# Side chains at the interface of a minibinder and a DsrE family protein

The target is a putative DsrE family protein from Desulfovibrionaceae, or possibly one domain of it. Its site combines helices and neighbouring loops, with hydrophobic side chains lying among charged ones.

Target sequence: MSKYLFVLARGPEDGGRVERCLRLARLAVLKGHEVSLFLMDEAVLLAQRFICSQPDKLPEVAPDALCQHFQFLRKARASILLDVHSARQRLGIRPALPSGLALMSDAAMLDLAEESKVFSF

Starting minibinder, 92 residues: SRLIREIIEKVEEILSGRVRSREERRRRIREIIALLQEILTGGEEDPHEFRLDYVFLVLRNILAEEDPDEEEVRRQLREVLREVRSILEAMS

This is the structural model for those sequences.
């Protein structure tokens, strides 16, 4: 078992990078690794987009796949962490976060990175 | 589909009552997880991968509990069996 930290700064508008990040994070879980996903900048918007309002429909592949990978990480209890500054800027001063999501400072993220294999997107 | 059939057979063996110990059951569940890992990390997108993701997570959670309730484990394995059988049927 290794610790992996996936840092994602791109939002839903950059579906290719978001998809690659989430797909690799899912694969790391499937390979038996401990996974953290750190969302910063526009990526914090993923926490709003995919958790509370995604219906079970037969959509086009890309949006559905992103939501499904994100929900897999939540159900797998990967650590989904939001940069406190980005979340404040884009989600509000005291954002209501679903269960399993947490805010994290830059300092705490660097502590986590010291013990992790880090991928940045 | 060969790996899916093998998963079904292994789940059926556990549920048949021929698996005599909790330790042997855990070993067989780890074998099923390895088959799922082979399917899910094999590089090709599968239209059923998200259903198989669910099966993977259920089995992983069974193994995560040190002293699981035996009846709950059997219920979860029956659910896994129904799901994997349904996936195999959809492949044909």
């Amino acid at each position: 078992m290794s610790k992996y930290l996936f840092v994602l700064a791109r939002g839903p508008e950059d579906g290719g990078r978001v998809e690659r990040c989430l797909r690799l994070a899912r694969l790391a879980v499937l390979k038996g690794h401990e996974v953290s996903l750190f969302l910063m900048d526009e990526a914090v918007l993923l926490a709003q987009r995919f958790i509370c309002s995604q219906p079970d429909k037969l959509p086009e592949v890309a949006p559905d796949a992103l939501c499904q990978h994100f929900q897999f990480l939540r159900k797998a209890r990967a650590s989904i962490l939001l940069d406190v500054h980005s979340a404040r800027q884009r989600l509000g001063i005291r954002p209501a976060l679903p269960s399993g999501l947490a805010l994290m400072s830059d300092a705490a993220m660097l502590d986590l990175a010291e013990e992790s294999k880090v991928f940045s997107f | 589909s060969r790996l899916i059939r093998e998963i079904i057979e292994k789940v059926e063996e556990i549920l048949s009552g021929r698996v005599r110990s909790r330790e042997e059951r855990r070993r067989r569940i780890r074998e099923i997880i390895a088959l799922l890992q082979e399917i899910l990390t094999g590089g090709e997108e599968d239209p059923h991968e998200f259903r198989l993701d669910y099966v993977f997570l259920v089995l992983r959670n069974i193994l995560a509990e040190e002293d699981p309730d035996e009846e709950e484990v059997r219920r979860q394995l029956r659910e896994v069996l129904r799901e994997v059988r349904s996936i195999l049927e959809a492949m044909s």

All structures and binding outcomes here are computed by a model rather than measured.

At the start, binder helix 2 meets target Leu30 through Gln37, Leu40 and Thr41. Binder helix 3 contributes Phe50, Asp53, Phe56, Leu57 and Arg60, which cover target Phe72 and its surroundings. Each trial makes an edit to the current lead, the best design so far, and is judged against it.

## Helices 2 and 3 around target Leu30 and Phe72

Trial 1 is Leu57Met, and in this variant the predicted binding is far weaker than in the current lead, the starting design. On binder helix 3, Leu57 rests against target Phe72, Lys75 and Ala76, and methionine touches the same residues. The contacts alone do not explain the loss, though branched leucine may fit better than a longer, more flexible chain. Leucine stays.

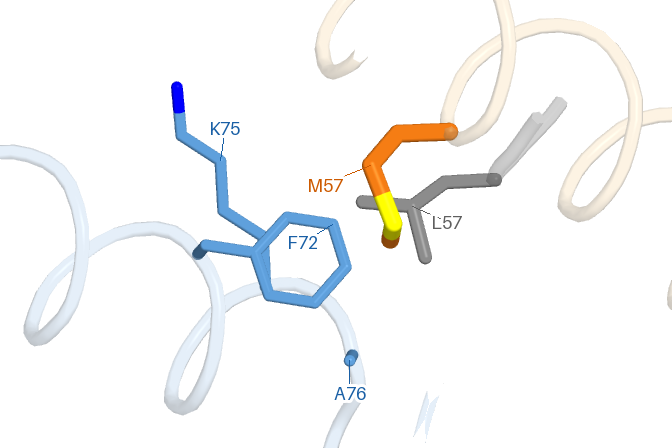
Leu57Met beside target Phe72, Lys75 and Ala76, with the old side chain in gray, the new one in orange and target residues in blue. The close-ups each come from a single predicted structure, whose polar contacts are dashed; the text counts only contacts that most of the models share.

With Leu40Val in trial 2, the binder is predicted to hold the target less tightly. Both side chains reach from helix 2 to target Leu30, but in the variant, binder Thr41 loses its own contact with that residue. Valine is shorter and less suited to a helix, so it probably loosens the local packing. The edit is dropped.

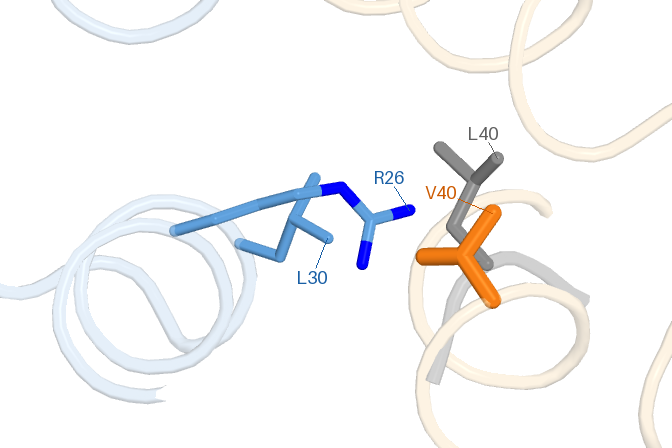
Leu40Val with target Arg26 and Leu30.

Trial 3 is Phe56Leu, which, from what the model says, likely diminishes binding greatly. Phe56 on binder helix 3 spans target Leu30 and Phe72, and a smaller leucine may leave that space underfilled. The variant cannot be placed reliably on the target, so its contacts are unknown and this explanation is tentative. Phenylalanine is retained.

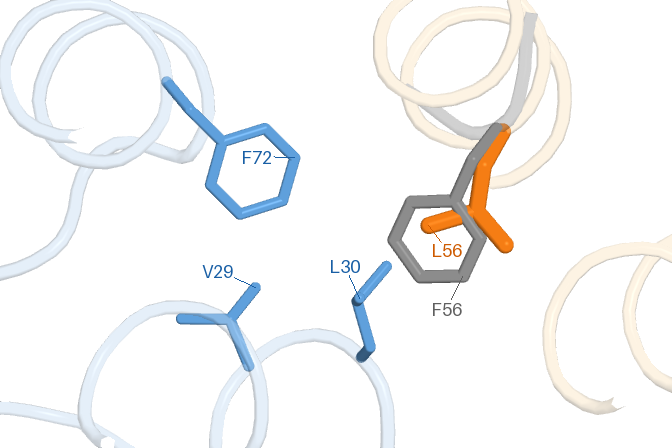
Phe56Leu, with the variant laid onto the earlier design's pose, near target Val29, Leu30 and Phe72.

## Helix 3 along target Arg26, Gln68 and Phe72

In trial 4, Glu49Asp leaves the binder about on par with the current lead in predicted binding. Binder Glu49 only grazes target Arg26 and His69, and the shorter aspartate just brushes Arg26. Keeping the negative charge at such a light contact plausibly changes little. Glutamate stays.

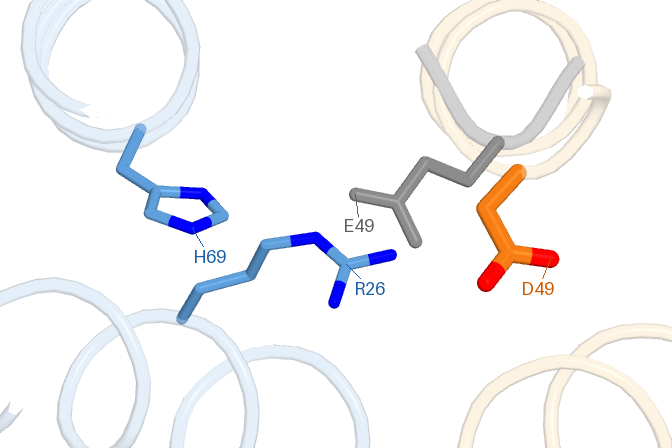
Glu49Asp with target Arg26 and His69.

Trial 5 is Tyr54Met, whose computed binding outperforms the current lead by a wide margin. Binder Tyr54 has no stable contact with the target, whereas methionine settles against target Phe72. Elsewhere, binder Phe50 gains contact with target Gln71, and binder Asn61 hydrogen bonds to the backbone of target Lys75 and leans on Arg77, although binder Phe56 loses touch with target Phe72. The flexible, nonpolar methionine may fit where the rigid tyrosine ring cannot, letting the helix seat better. This variant becomes the current lead.

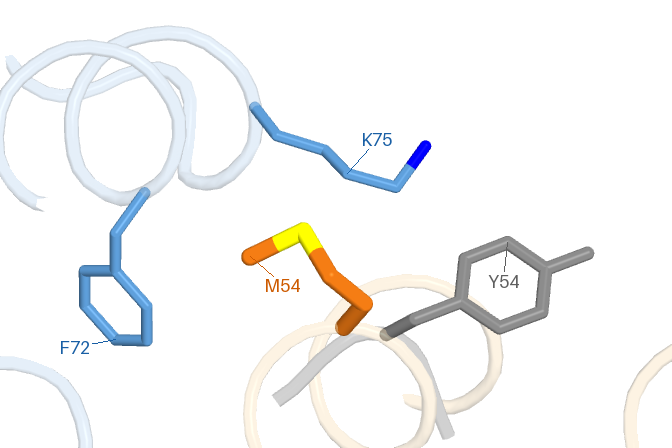
Tyr54Met with target Phe72 and Lys75.

Trial 6 evaluates Asp53Leu, and this binder is expected to bind far more weakly than the current lead. Binder Asp53 forms a salt bridge with target Arg26 and touches Phe72. Leucine lies against target Arg26, Leu30 and Phe72 but cannot pair with a charge. Binder Glu49 also loses its packing against target Arg26, and binder Asn61 its links to target Lys75 and Arg77. Extra hydrophobic contact seems a poor exchange for the salt bridge, and aspartate is kept.

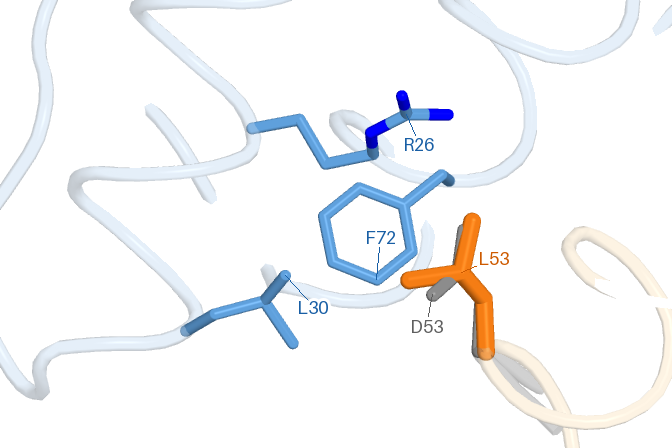
Asp53Leu with target Arg26, Leu30 and Phe72.

In the Phe50Tyr variant of trial 7, modelled binding is weaker than in the current lead. Binder Phe50 lies against target Gln68 and Gln71, while tyrosine keeps only Gln68. Binder Thr41 picks up target Leu27, but binder Asn61 lets go of target Lys75 and Arg77. The added hydroxyl may be hard to accommodate, shifting the ring and the helix with it. The edit is set aside.

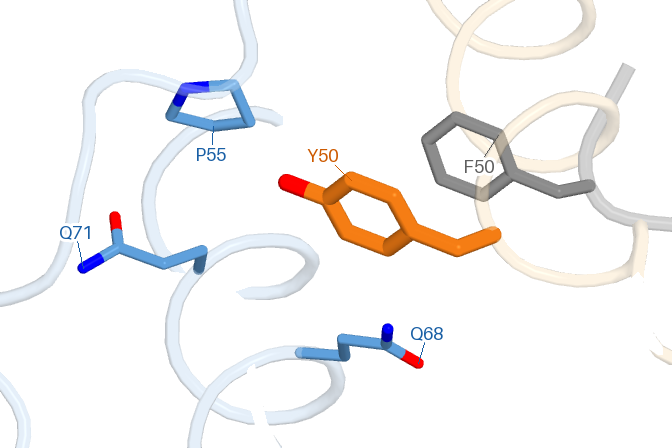
Phe50Tyr with target Pro55, Gln68 and Gln71.

## The target loops around Leu58 and Arg77

With Glu83Val in trial 8, the binder appears in the model to grip the target more tightly. Glu83, on binder helix 4, makes no lasting contact, whereas valine meets Leu58 in a target loop. Binder Phe50 gains Pro59, Ala62 and Pro63 of the same loop, while binder Asn61 loses target Arg77. A small hydrophobic side chain is probably a better neighbour for leucine than a carboxylate, which prefers water. The edit is carried forward, making the current lead Tyr54Met+Glu83Val.

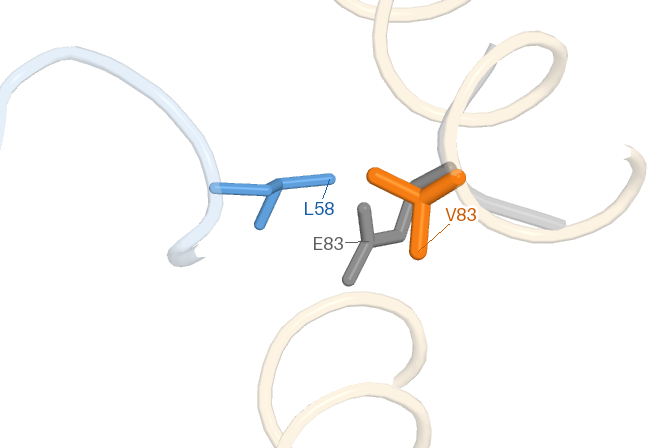
Glu83Val beside target Leu58, with the old binder laid onto the new pose.

Trial 9 is Arg51His, which according to the model likely has little effect on binding. Arg51 on binder helix 3 hydrogen bonds to the backbone of target Pro59 and forms a salt bridge with Glu60. Histidine hydrogen bonds to the backbone of both. Binder Met54 trades target Pro59 for Leu58, and binder Phe50 loses target Gln71. These exchanges may roughly cancel, and arginine stays.

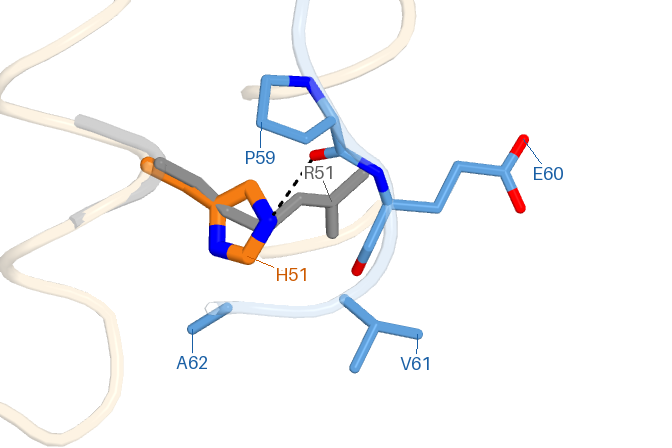
Arg51His with target Pro59, Glu60, Val61 and Ala62.

In trial 10, Ala64Glu makes a binder whose predicted affinity is roughly level with the current lead. Ala64 on binder helix 3 has no steady partner on the target. Glutamate forms a salt bridge with target Arg77, which binder Asn61 also touches again. The new charge pair may be too exposed to water to add much, and the edit is not kept.

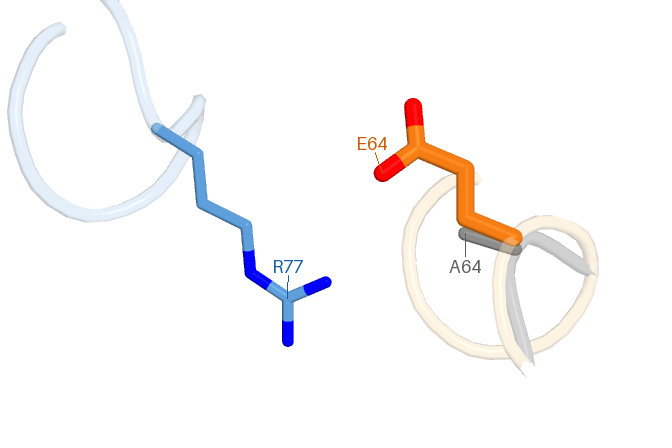
Ala64Glu with target Arg77.

Trial 11 is Phe50Gln, whose computed binding falls far below that of the current lead. The binder's ring lies among target Pro59, Ala62, Pro63, Gln68 and Gln71. Glutamine retains only Gln68, to which it hydrogen bonds. Binder Met54 gains target Lys75, but binder Glu49 loses a salt bridge to target Arg23, and binder Arg51 and Glu79 lose hydrogen bonds to the target loop's backbone. The broad nonpolar ring probably supports that loop in a way an amide cannot. Phenylalanine stays.

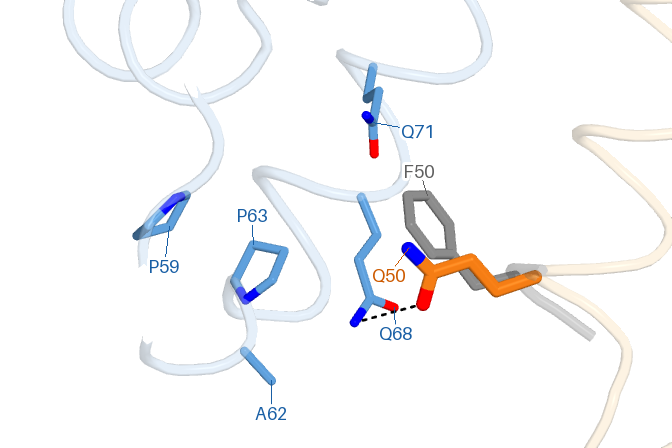
Phe50Gln with target Pro59, Ala62, Pro63, Gln68 and Gln71.

Trial 12 evaluates Ala64Ile, and this binder is predicted to bind about as strongly as the current lead. Where alanine makes no consistent contact, isoleucine only skims target Arg77. It seems to find little surface against which to bury its extra hydrophobic bulk. The current lead is unchanged.

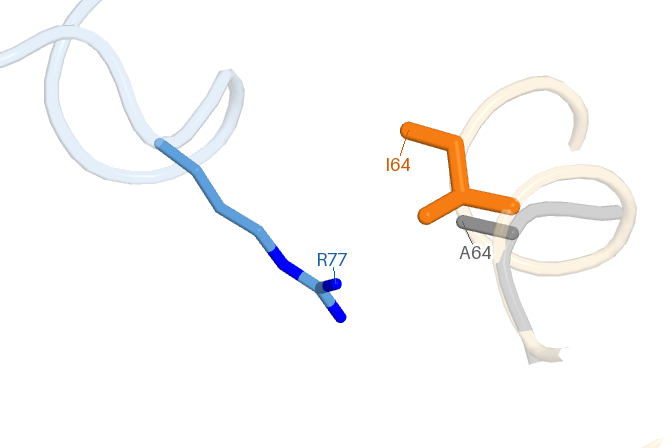
Ala64Ile with target Arg77.

## Target Leu30, Glu60, Ala76 and Arg77

In the Leu40Gly variant of trial 13, predicted binding is far weaker than in the current lead. Glycine has no side chain to lay against target Leu30, and binder Thr41 loses that contact too. Binder Glu49 gives up its packing and salt bridge with target Arg26, although binder Asp53 gains target Leu30 and binder Met54 gains target Lys75. Together with the valine result, this suggests that the position needs leucine's reach, its preference for a helix, or both. Leucine is kept.

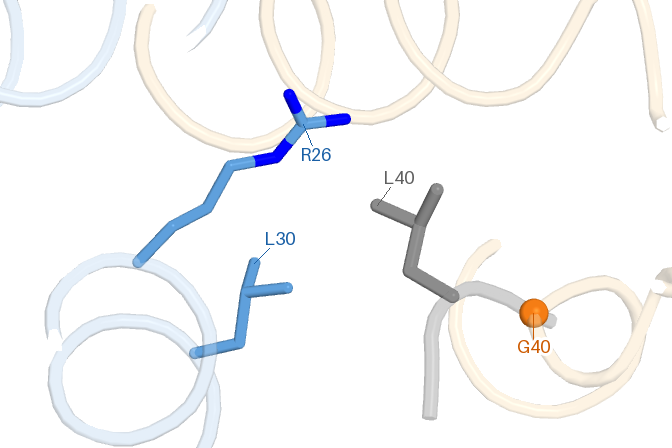
Leu40Gly with target Arg26 and Leu30.

With Ala64Gln in trial 14, the binder is expected to hold the target about as tightly as before. Glutamine makes glancing contact with target Arg77, which alanine does not engage, and binder Asn61 regains that same partner. Charged, hydrophobic and neutral polar replacements all fare alike here, suggesting a tolerant position at the rim. Alanine remains.

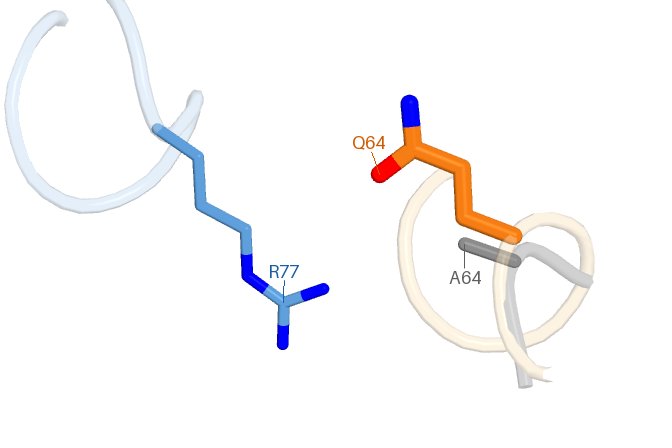
Ala64Gln with target Arg77.

Trial 15 is Arg82Gln, which the model suggests leaves binding about the same. Arg82 on binder helix 4 forms a salt bridge with target Glu60, while glutamine finds no regular partner. Binder Asn61 gains target Arg77, and binder Asp53 loses its packing against target Arg26. The bridge to Glu60 seems dispensable, perhaps because binder Arg51 also pairs with it. The edit is not adopted.

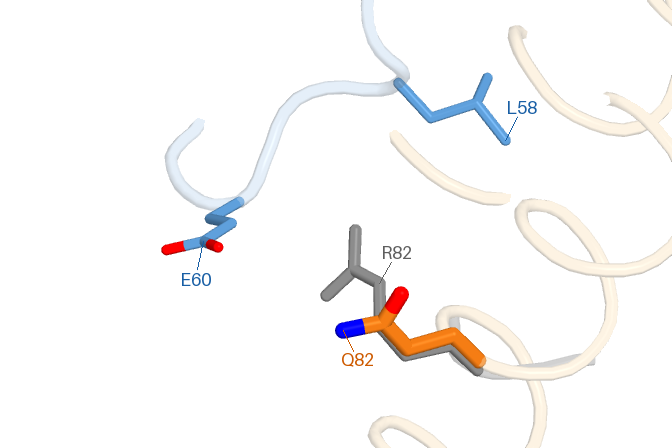
Arg82Gln with target Leu58 and Glu60.

In trial 16, Arg60Leu makes the binder far inferior to the current lead in predicted binding. Arg60 on binder helix 3 rests on target Ala76 and hydrogen bonds to its backbone, and leucine does neither. Binder Phe56 regains target Phe72, but binder Glu49 loses its salt bridge to target Arg23, binder Phe50 its contact with target Gln71, and binder Arg51 its hydrogen bond to target Pro59. Arginine probably anchors the binder where the target helix ends, a place where backbone carbonyls are often free to accept hydrogen bonds. Arginine is retained.

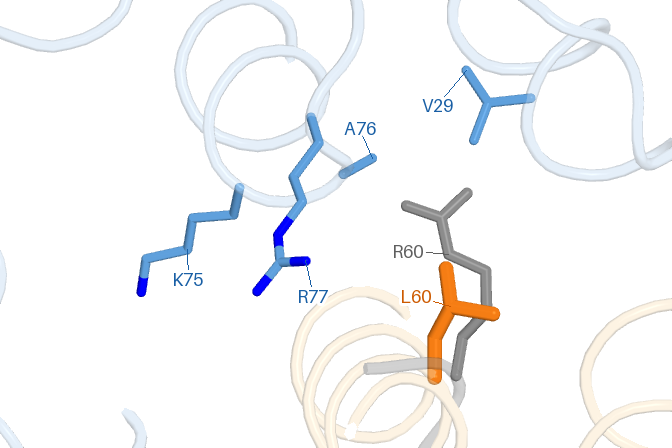
Arg60Leu with target Val29, Lys75, Ala76 and Arg77.

## The whole interface

The best design overall is Tyr54Met+Glu83Val. It is predicted to bind far better than the starting design, and its interface is modelled with confidence.

Final sequence: SRLIREIIEKVEEILSGRVRSREERRRRIREIIALLQEILTGGEEDPHEFRLDMVFLVLRNILAEEDPDEEEVRRQLREVLRVVRSILEAMS

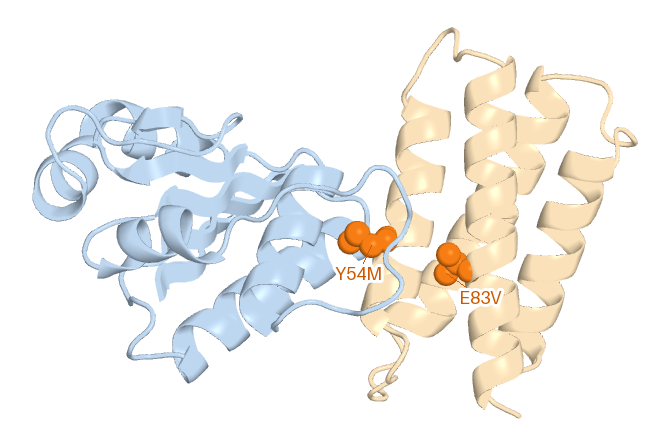
The final complex, with the target in pale blue, the binder in pale orange and the side chains from Tyr54Met+Glu83Val as orange spheres.

The predictions favor a binder with well-fitted hydrophobic side chains over the target's helices: Leu40 and Phe56 against target Leu30, and Met54 and Leu57 against target Phe72. They also favor nonpolar contact with the nearby loop, from binder Phe50 beside target Pro59, Ala62 and Pro63 and from binder Val83 beside target Leu58.

Among polar residues, they favor an acidic side chain at binder position 53 to pair with target Arg26, and a long hydrogen bond donor, arginine, at position 60 to reach the backbone of target Ala76. Binder positions 49, 51, 64 and 82 tolerate the replacements tried, and adding or removing a salt bridge at the last three makes little predicted difference.

What the predictions disfavor is shrinking binder Leu40 or Phe56, adding polarity at Phe50, exchanging Leu57 for methionine, or replacing Asp53 or Arg60 with leucine. Hydrophobic side chains appear to help where their shape fits and where they displace no important polar contact.